The target is the G/U mismatch-specific DNA glycosylase from Pseudomonadota.

Target sequence: MSEGLDDILAPQLDVVFCGINPGVTAAAQGHHFAGRGNRFWRTLHLAGFTSHQLQPEQDQDILRHGCGLTAVVQRPTARADQLSAHEFVAAAAAFEQKIAGIAPRFVAFLGKAAYCALSDQRDAAWGPQPKTFGNAAVWVLPNPSGRNRGFSLEQLVAEYSQLYVALGARLF

Starting nanobody sequence: EVQLVESGGGLVQPGRSLTLSCAASGFKVSRYIMGWYRQAPGKQRELVAAIFNTVILYADSVKGRFTISRDNAKNSIYLQMNSLRPEDTALYYCAAGNIPPRLQYWGQGTQVTVSS

In silico complex, binder last:
Amino acid sequence: MSEGLDDILAPQLDVVFCGINPGVTAAAQGHHFAGRGNRFWRTLHLAGFTSHQLQPEQDQDILRHGCGLTAVVQRPTARADQLSAHEFVAAAAAFEQKIAGIAPRFVAFLGKAAYCALSDQRDAAWGPQPKTFGNAAVWVLPNPSGRNRGFSLEQLVAEYSQLYVALGARLF
Amino acid sequence: EVQLVESGGGLVQPGRSLTLSCAASGFKVSRYIMGWYRQAPGKQRELVAAIFNTVILYADSVKGRFTISRDNAKNSIYLQMNSLRPEDTALYYCAAGNIPPRLQYWGQGTQVTVSS
Repeated sequence: MSEGLDDILAPQLDVVFCGINPGVTAAAQGHHFAGRGNRFWRTLHLAGFTSHQLQPEQDQDILRHGCGLTAVVQRPTARADQLSAHEFVAAAAAFEQKIAGIAPRFVAFLGKAAYCALSDQRDAAWGPQPKTFGNAAVWVLPNPSGRNRGFSLEQLVAEYSQLYVALGARLF
Repeated sequence: EVQLVESGGGLVQPGRSLTLSCAASGFKVSRYIMGWYRQAPGKQRELVAAIFNTVILYADSVKGRFTISRDNAKNSIYLQMNSLRPEDTALYYCAAGNIPPRLQYWGQGTQVTVSS
């Protein structure tokens, strides 16, 4: 792990953002969401989580903003649909134990697919979920990839801002 | 110096309306999560409504009856309270904060009493 794309985690974070697995560009560069056209860092800033837009090379600095980064499956692929369901299910128990050990206030899944598979659901709404995961509250957010044509930057920011406001209201 | 000053509270009959105002100074309301909270006697303080950017969050107990709004030019937020009920009786607070760096500012509160 010291030579690949490592999780960015600490105990008791406000939010842990969870992707499905690393993209090949991010893994090759050793930095989260480093792929050209990925909108994660800009979305996070505009939604209020970070005081300025972080660059992928600054991904460790997300911890200073009370946030962490992880993925359900560690194996990099060019596309998330290149993961088998078996691979995903096999990773699920260890992933839940990792979240429970970190004990974040929220885990935010970046897309519905990972959350639905982990929760054995056919569908889920965007936003807050009724059940916890690893004792953390759950939020489902749109995937920030530029390949997600279903959400403009403005729509992504609106969805991510809902989590930011919900988190803030809980901390007051 | 940061200040939040609530106004507009009072005694009203059930079914009536009130508008609460919160004037902020020392910061821009557009840059913070702004919210209304309330505390009834013997109860814990609870969220009523919050606003940041275009996002608004309401407590379930007030959805459809209360509306939060923000006026950046007047550096103020408002709470329009319609169809008031006796259970809305509480001290209402304006609050401001953000997660980084976790700043929290509170006003002194304005009393709302809903009673025949």

All structures and effects on binding described here come from computation rather than measurement.

The first mutant changes L to D at position 57 of the binder (numbered sequentially), in CDR2, and ranks worse than its parent, the starting design. L57 rests against V165 on a target helix, whereas the aspartate mutant cannot be placed on the target with confidence. A likely reason is the cost of putting a charge against a nonpolar side chain.

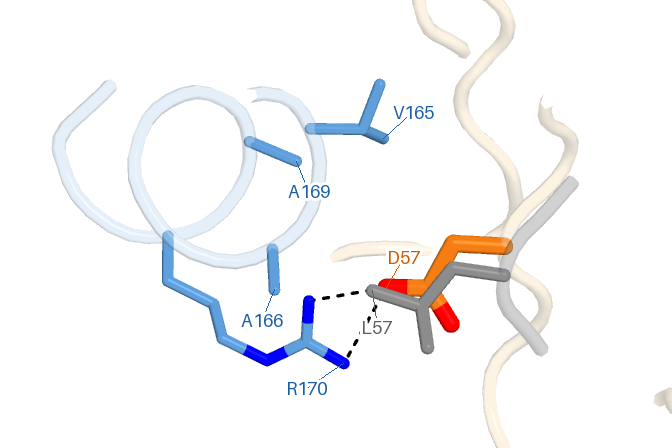
L to D at position 57, with the old side chain in gray, the new one in orange, and target V165, A166, A169 and R170 in blue. The close-ups each come from a single predicted structure, whose polar contacts are dashed; only those that persist from model to model count as bonds in the text.

Changing P to L at position 100, in CDR3, leaves the ranking about where it was. Leucine lies against target H65, as proline does. Elsewhere, binder R102 gains contact with target L171, while binder Q104 loses its hydrogen bond to the backbone of that residue. Either nonpolar side chain appears to serve, and the parent keeps proline.

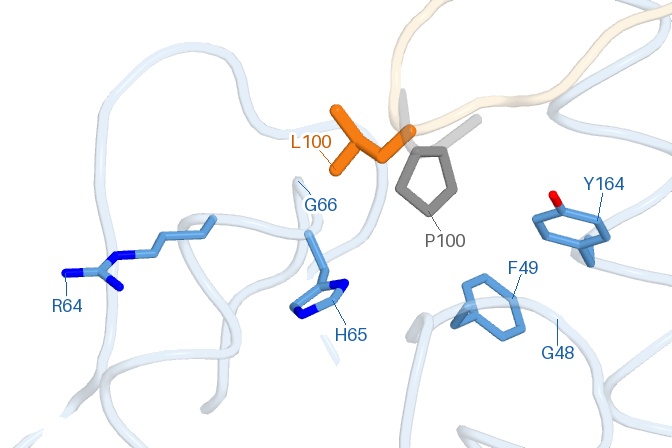
P to L at position 100, near target F49, H65 and Y164.

With V to Y at position 55, in CDR2, the design comes out behind in the prediction. V55 sits against target S161, Q162 and V165, and the tyrosine mutant yields no reliable bound arrangement. There are no new contacts to inspect, but the ring may be too large for a position so close to the helix.

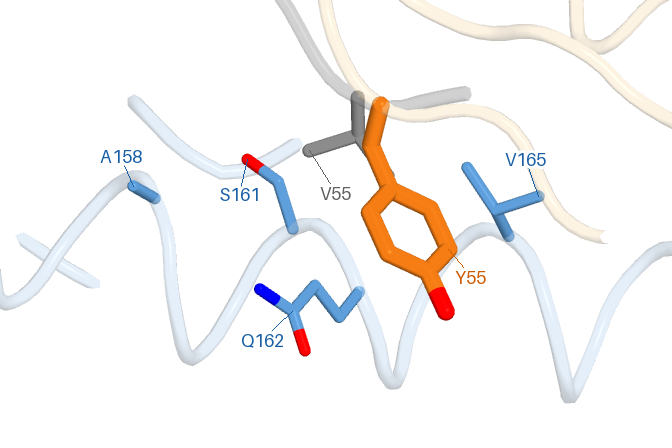
V to Y at position 55, with target A158, S161, Q162 and V165.

The substitution of F to M at position 52, in CDR2, ranks worse. The parent's ring contacts target G48, Y164 and V165, and with methionine the placement of the nanobody becomes uncertain. Both residues are hydrophobic, which suggests that a flexible chain cannot supply the flat, rigid surface of phenylalanine.

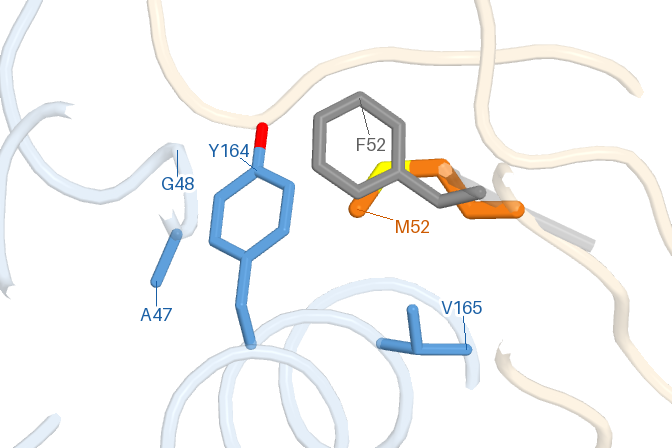
F to M at position 52, beside target A47, G48, Y164 and V165.

A mutant carrying R to A at position 102, in CDR3, ranks about level with the parent and is not retained. R102 forms a salt bridge with target D14 but also lies near the positive charge of target R105. Alanine has no lasting contact with the target. Removing an attraction and a repulsion together may leave little net effect.

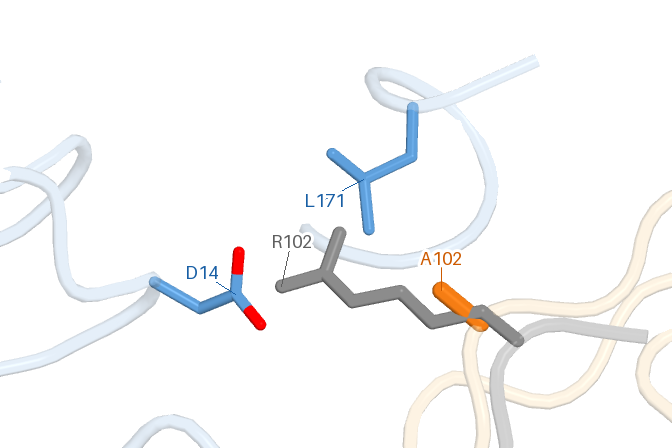
R to A at position 102, with target D14 and L171.

Changing K to T at position 28, in CDR1, puts the design ahead in the prediction. Neither lysine nor threonine touches the target consistently. The substitution removes a positive charge and shortens the side chain, but the contacts do not explain the gain. This mutant becomes the parent.

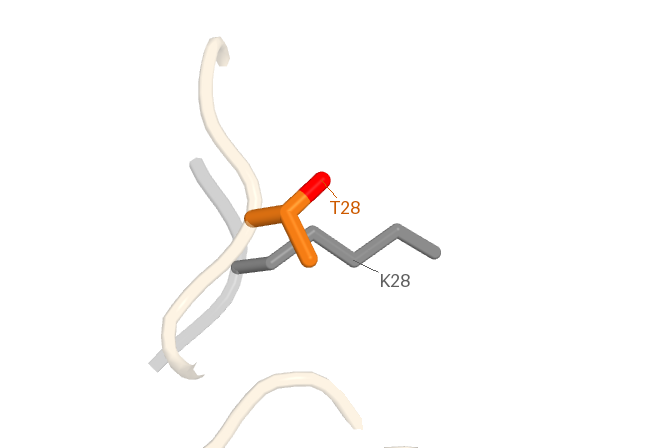
K to T at position 28, with no target residue near enough to be drawn.

On the T28 parent, I to V at position 33, in CDR1, ranks worse. Here I33 reaches target Y164, G168 and F172, while valine, one carbon smaller, keeps only Y164. Binder N53 also loses its hydrogen bond to the backbone of target L46, although binder L57 gains contact with target A166. The extra reach of isoleucine seems useful along this helix face.

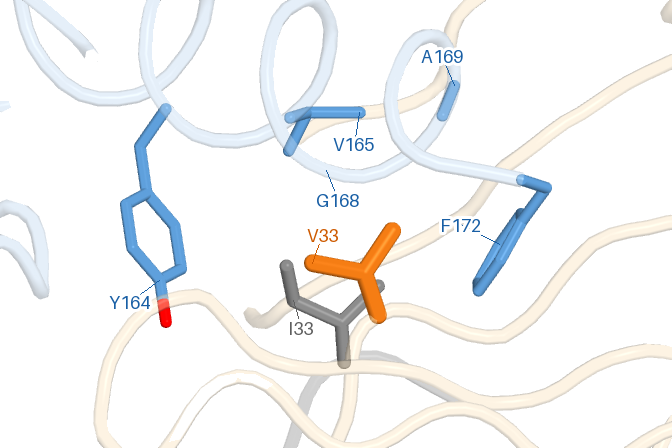
I to V at position 33, facing target Y164, V165, G168, A169 and F172.

The mutant with F to Y at position 52 comes out behind the parent. Tyrosine meets the same target residues, G48, Y164 and V165, but binder I33 loses contact with target G168, and binder N53 no longer bonds to the backbone of target L46. Accommodating the added hydroxyl may disturb these neighbors, so an aromatic ring alone appears insufficient.

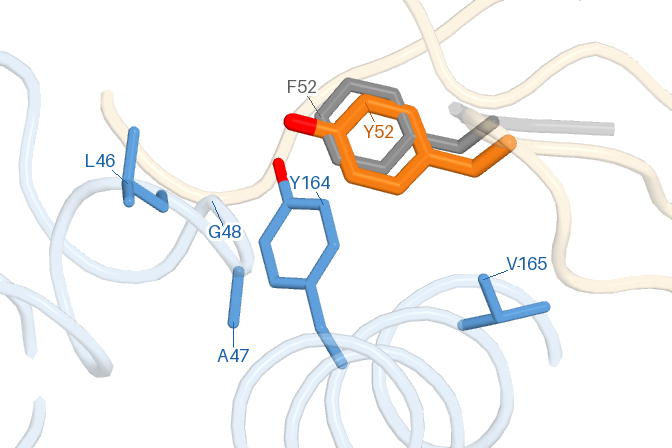
F to Y at position 52, with target L46, A47, G48, Y164 and V165.

Substituting F to L at position 52 gives a worse ranking. Leucine stays against target Y164 and V165 but does not reach G48. As with tyrosine, binder I33 parts from target G168 and the hydrogen bond from binder N53 to target L46 disappears, while here binder L57 picks up target A166. A branched aliphatic group probably fills this space less well than the ring.

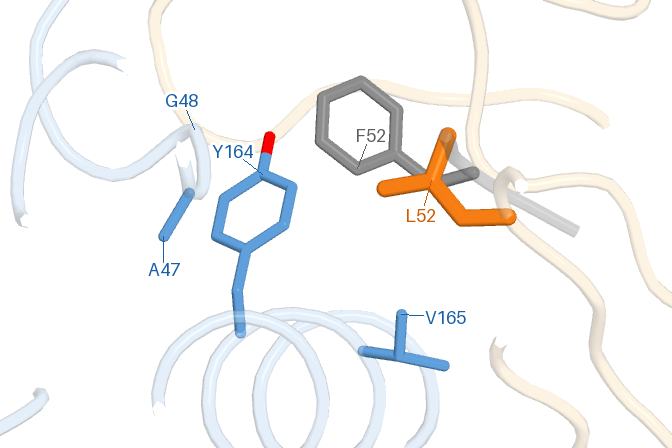
F to L at position 52, near target A47, G48, Y164 and V165.

The change of I to Y at position 99, in CDR3, makes little difference to the ranking. I99 contacts target Y164, L167, G168 and L171, and its backbone forms a hydrogen bond with Y164. Tyrosine keeps that bond, lies against target F49, H65 and Y164, and adds a hydrogen bond to the backbone of H65.

The nanobody also shifts on the target. Binder Y37 gains target A169 and L171, and binder R45 also meets L171, while binder I33 and Y37 lose target F172 and binder P100 loses target H65. These exchanges apparently balance, and the parent keeps isoleucine.

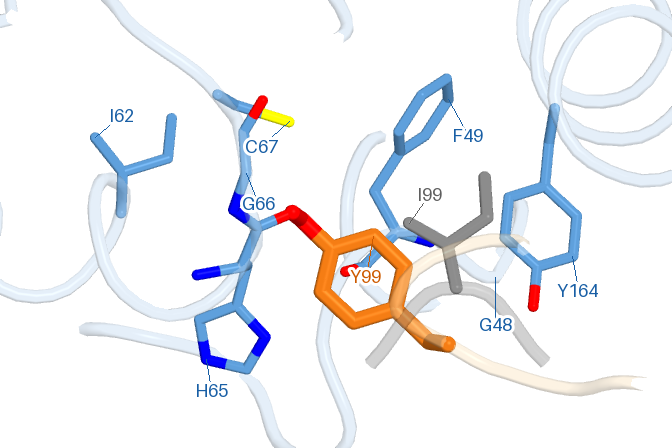
I to Y at position 99, among target G48, F49, I62, H65 and Y164.

With Q to R at position 104, in CDR3, the mutant falls behind in the prediction. Both side chains lie against target F172, so the contacts do not account for the difference. The added length or positive charge may be unfavorable here.

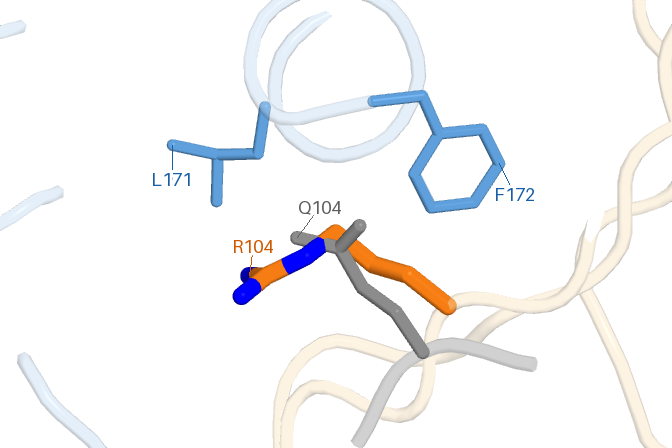
Q to R at position 104, beside target L171 and F172.

The substitution of V to A at position 55 ranks better than the parent. Alanine keeps the contacts with target S161 and Q162 but gives up V165, as does binder F52, so the gain comes with less contact. Taken with the tyrosine result, this suggests that room beside the helix is limited and that a small side chain lets CDR2 settle more comfortably. A55 is carried forward with T28.

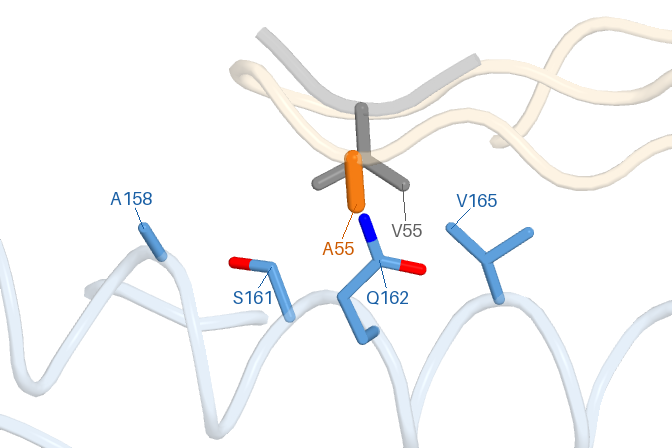
V to A at position 55, with target A158, S161, Q162 and V165.

A mutant with G to L at position 97, in CDR3, comes out ahead in the prediction. Glycine only grazes target F172, whereas leucine provides a hydrophobic side chain that rests against it. Binder I33 loses its own contact with that residue, and binder I99 loses target G168. Better coverage of the aromatic ring plausibly outweighs these losses. L97 joins T28 and A55 in the parent.

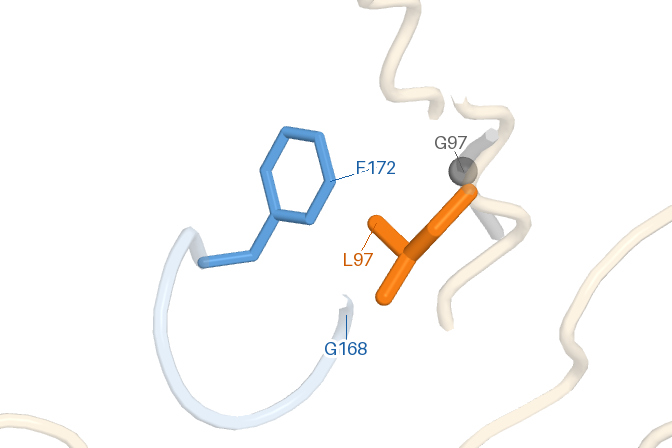
G to L at position 97, next to target G168 and F172.

Against this parent, I to A at position 99 ranks worse. Isoleucine now touches target Y164, L167, L171 and F172, and alanine retains only the backbone hydrogen bond to Y164. A new hydrogen bond from binder N98 to target Y164 does not appear to compensate. Since tyrosine is tolerated in an earlier parent, the position seems to need bulk more than one particular shape.

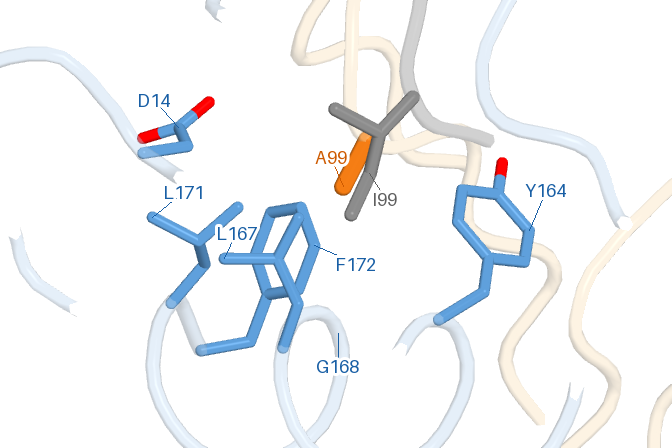
I to A at position 99, with target Y164, L167, G168, L171 and F172.

Changing N to L at position 53, in CDR2, produces an essentially unchanged ranking. N53 forms hydrogen bonds with target S161 and the backbone of target L46. Leucine can make neither and only brushes target L46, A47, V157 and S161. The bonds may bring little net benefit, perhaps because the polar groups must give up water to form them. Asparagine stays in the parent.

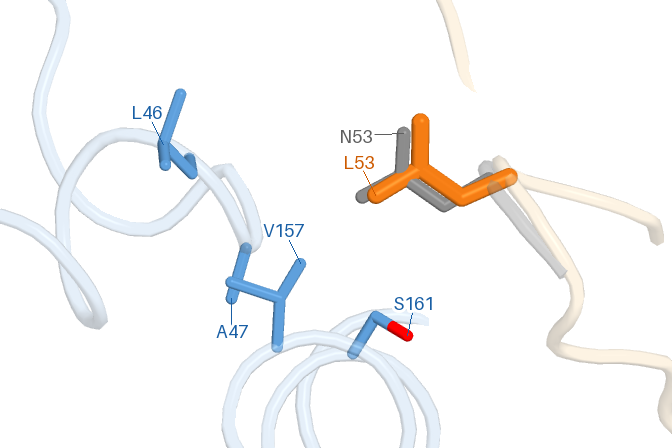
N to L at position 53, near target L46, A47, V157 and S161.

When I to V at position 33 is made in the parent containing A55 and L97, it comes out behind again. This time both side chains contact only target Y164, so no lost contact explains the result. The preference for isoleucine holds in both backgrounds and may reflect a subtle difference in how the space is filled.

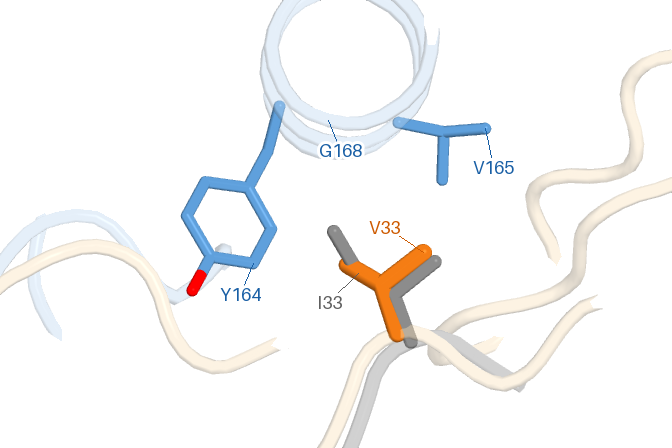
I to V at position 33, with target Y164, V165 and G168.

In the same parent, F to L at position 52 ranks far worse. The ring here lies against target A47, G48 and Y164, while leucine touches Y164 and V165 and leaves A47 and G48. Binder N53 loses its hydrogen bond to target S161, and binder N98 gains one to target Y164. Both leucine mutants lose target G48, consistent with a flat ring fitting best over the backbone that a glycine leaves exposed.

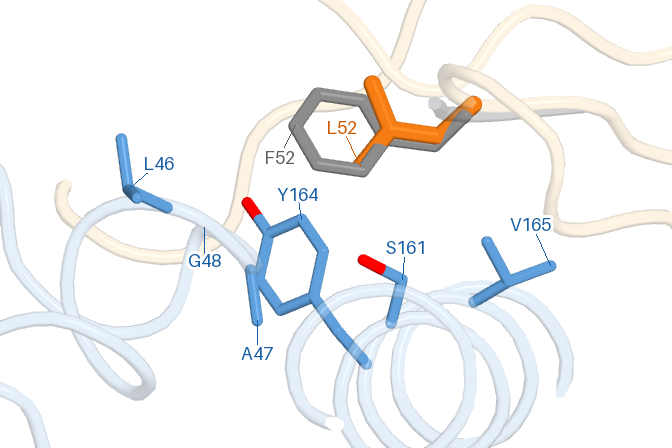
F to L at position 52, among target A47, G48, S161, Y164 and V165.

The mutant carrying L to F at position 57 is roughly tied with the parent. Leucine sits against target V165, which phenylalanine only skims. Given the aspartate result, avoiding a negative charge may matter more here than a close fit. The substitution is not kept.

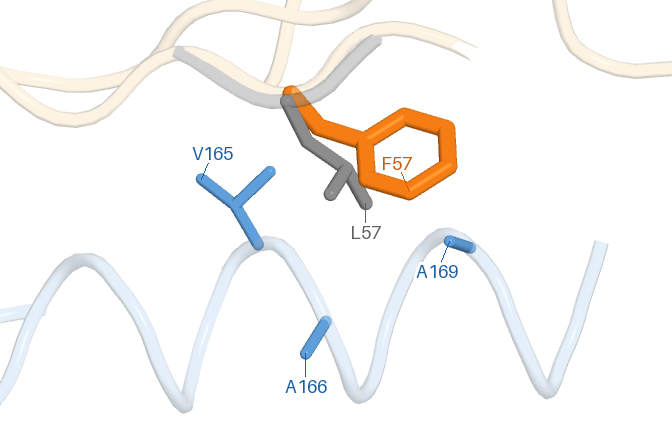
L to F at position 57, beside target V165, A166 and A169.

The best design of the series combines K to T at position 28, V to A at position 55 and G to L at position 97. It ranks far better than the starting nanobody, and its interface is predicted with confidence.

Final sequence: EVQLVESGGGLVQPGRSLTLSCAASGFTVSRYIMGWYRQAPGKQRELVAAIFNTAILYADSVKGRFTISRDNAKNSIYLQMNSLRPEDTALYYCAALNIPPRLQYWGQGTQVTVSS

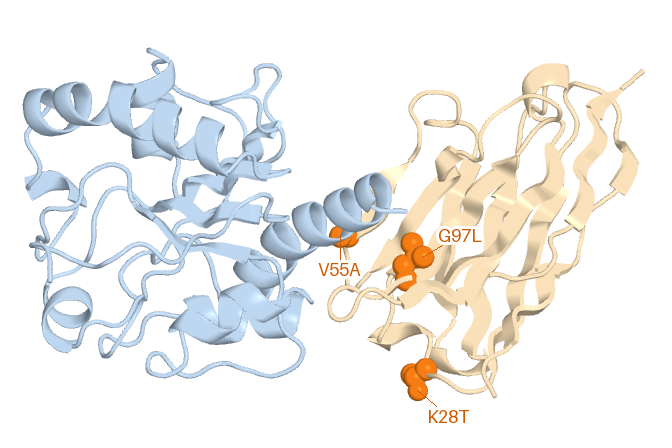
The whole final complex, with the target in pale blue, the binder in pale orange and the side chains that differ from the start as orange spheres.

Against this target, the predictions favor a binder that covers the largely nonpolar surface from target Y164 to F172 with side chains of well-matched size. Binder F52 spans target A47, G48 and Y164, and is preferred to methionine, leucine and tyrosine. Binder position 99 needs a large side chain, with isoleucine and tyrosine ranking alike, and position 33 does better with isoleucine than with valine. Leucine at binder position 97 is favored over glycine and joins binder Y37, I99 and Q104 around target F172. Binder position 55 suits a small residue such as alanine against target S161 and Q162, and position 57 accepts either leucine or phenylalanine. Threonine is favored over lysine at binder position 28, for reasons the contacts leave open.

The changes to avoid in the binder, according to the predictions, are added bulk at position 55, smaller side chains at 33 and 99, replacement of the phenyl ring at 52, aspartate at 57 and arginine at 104. The hydrogen bonds of binder N53, the salt bridge of binder R102 and the proline at position 100 can each be given up individually with little effect, which suggests that predicted binding depends more on hydrophobic fit than on these features.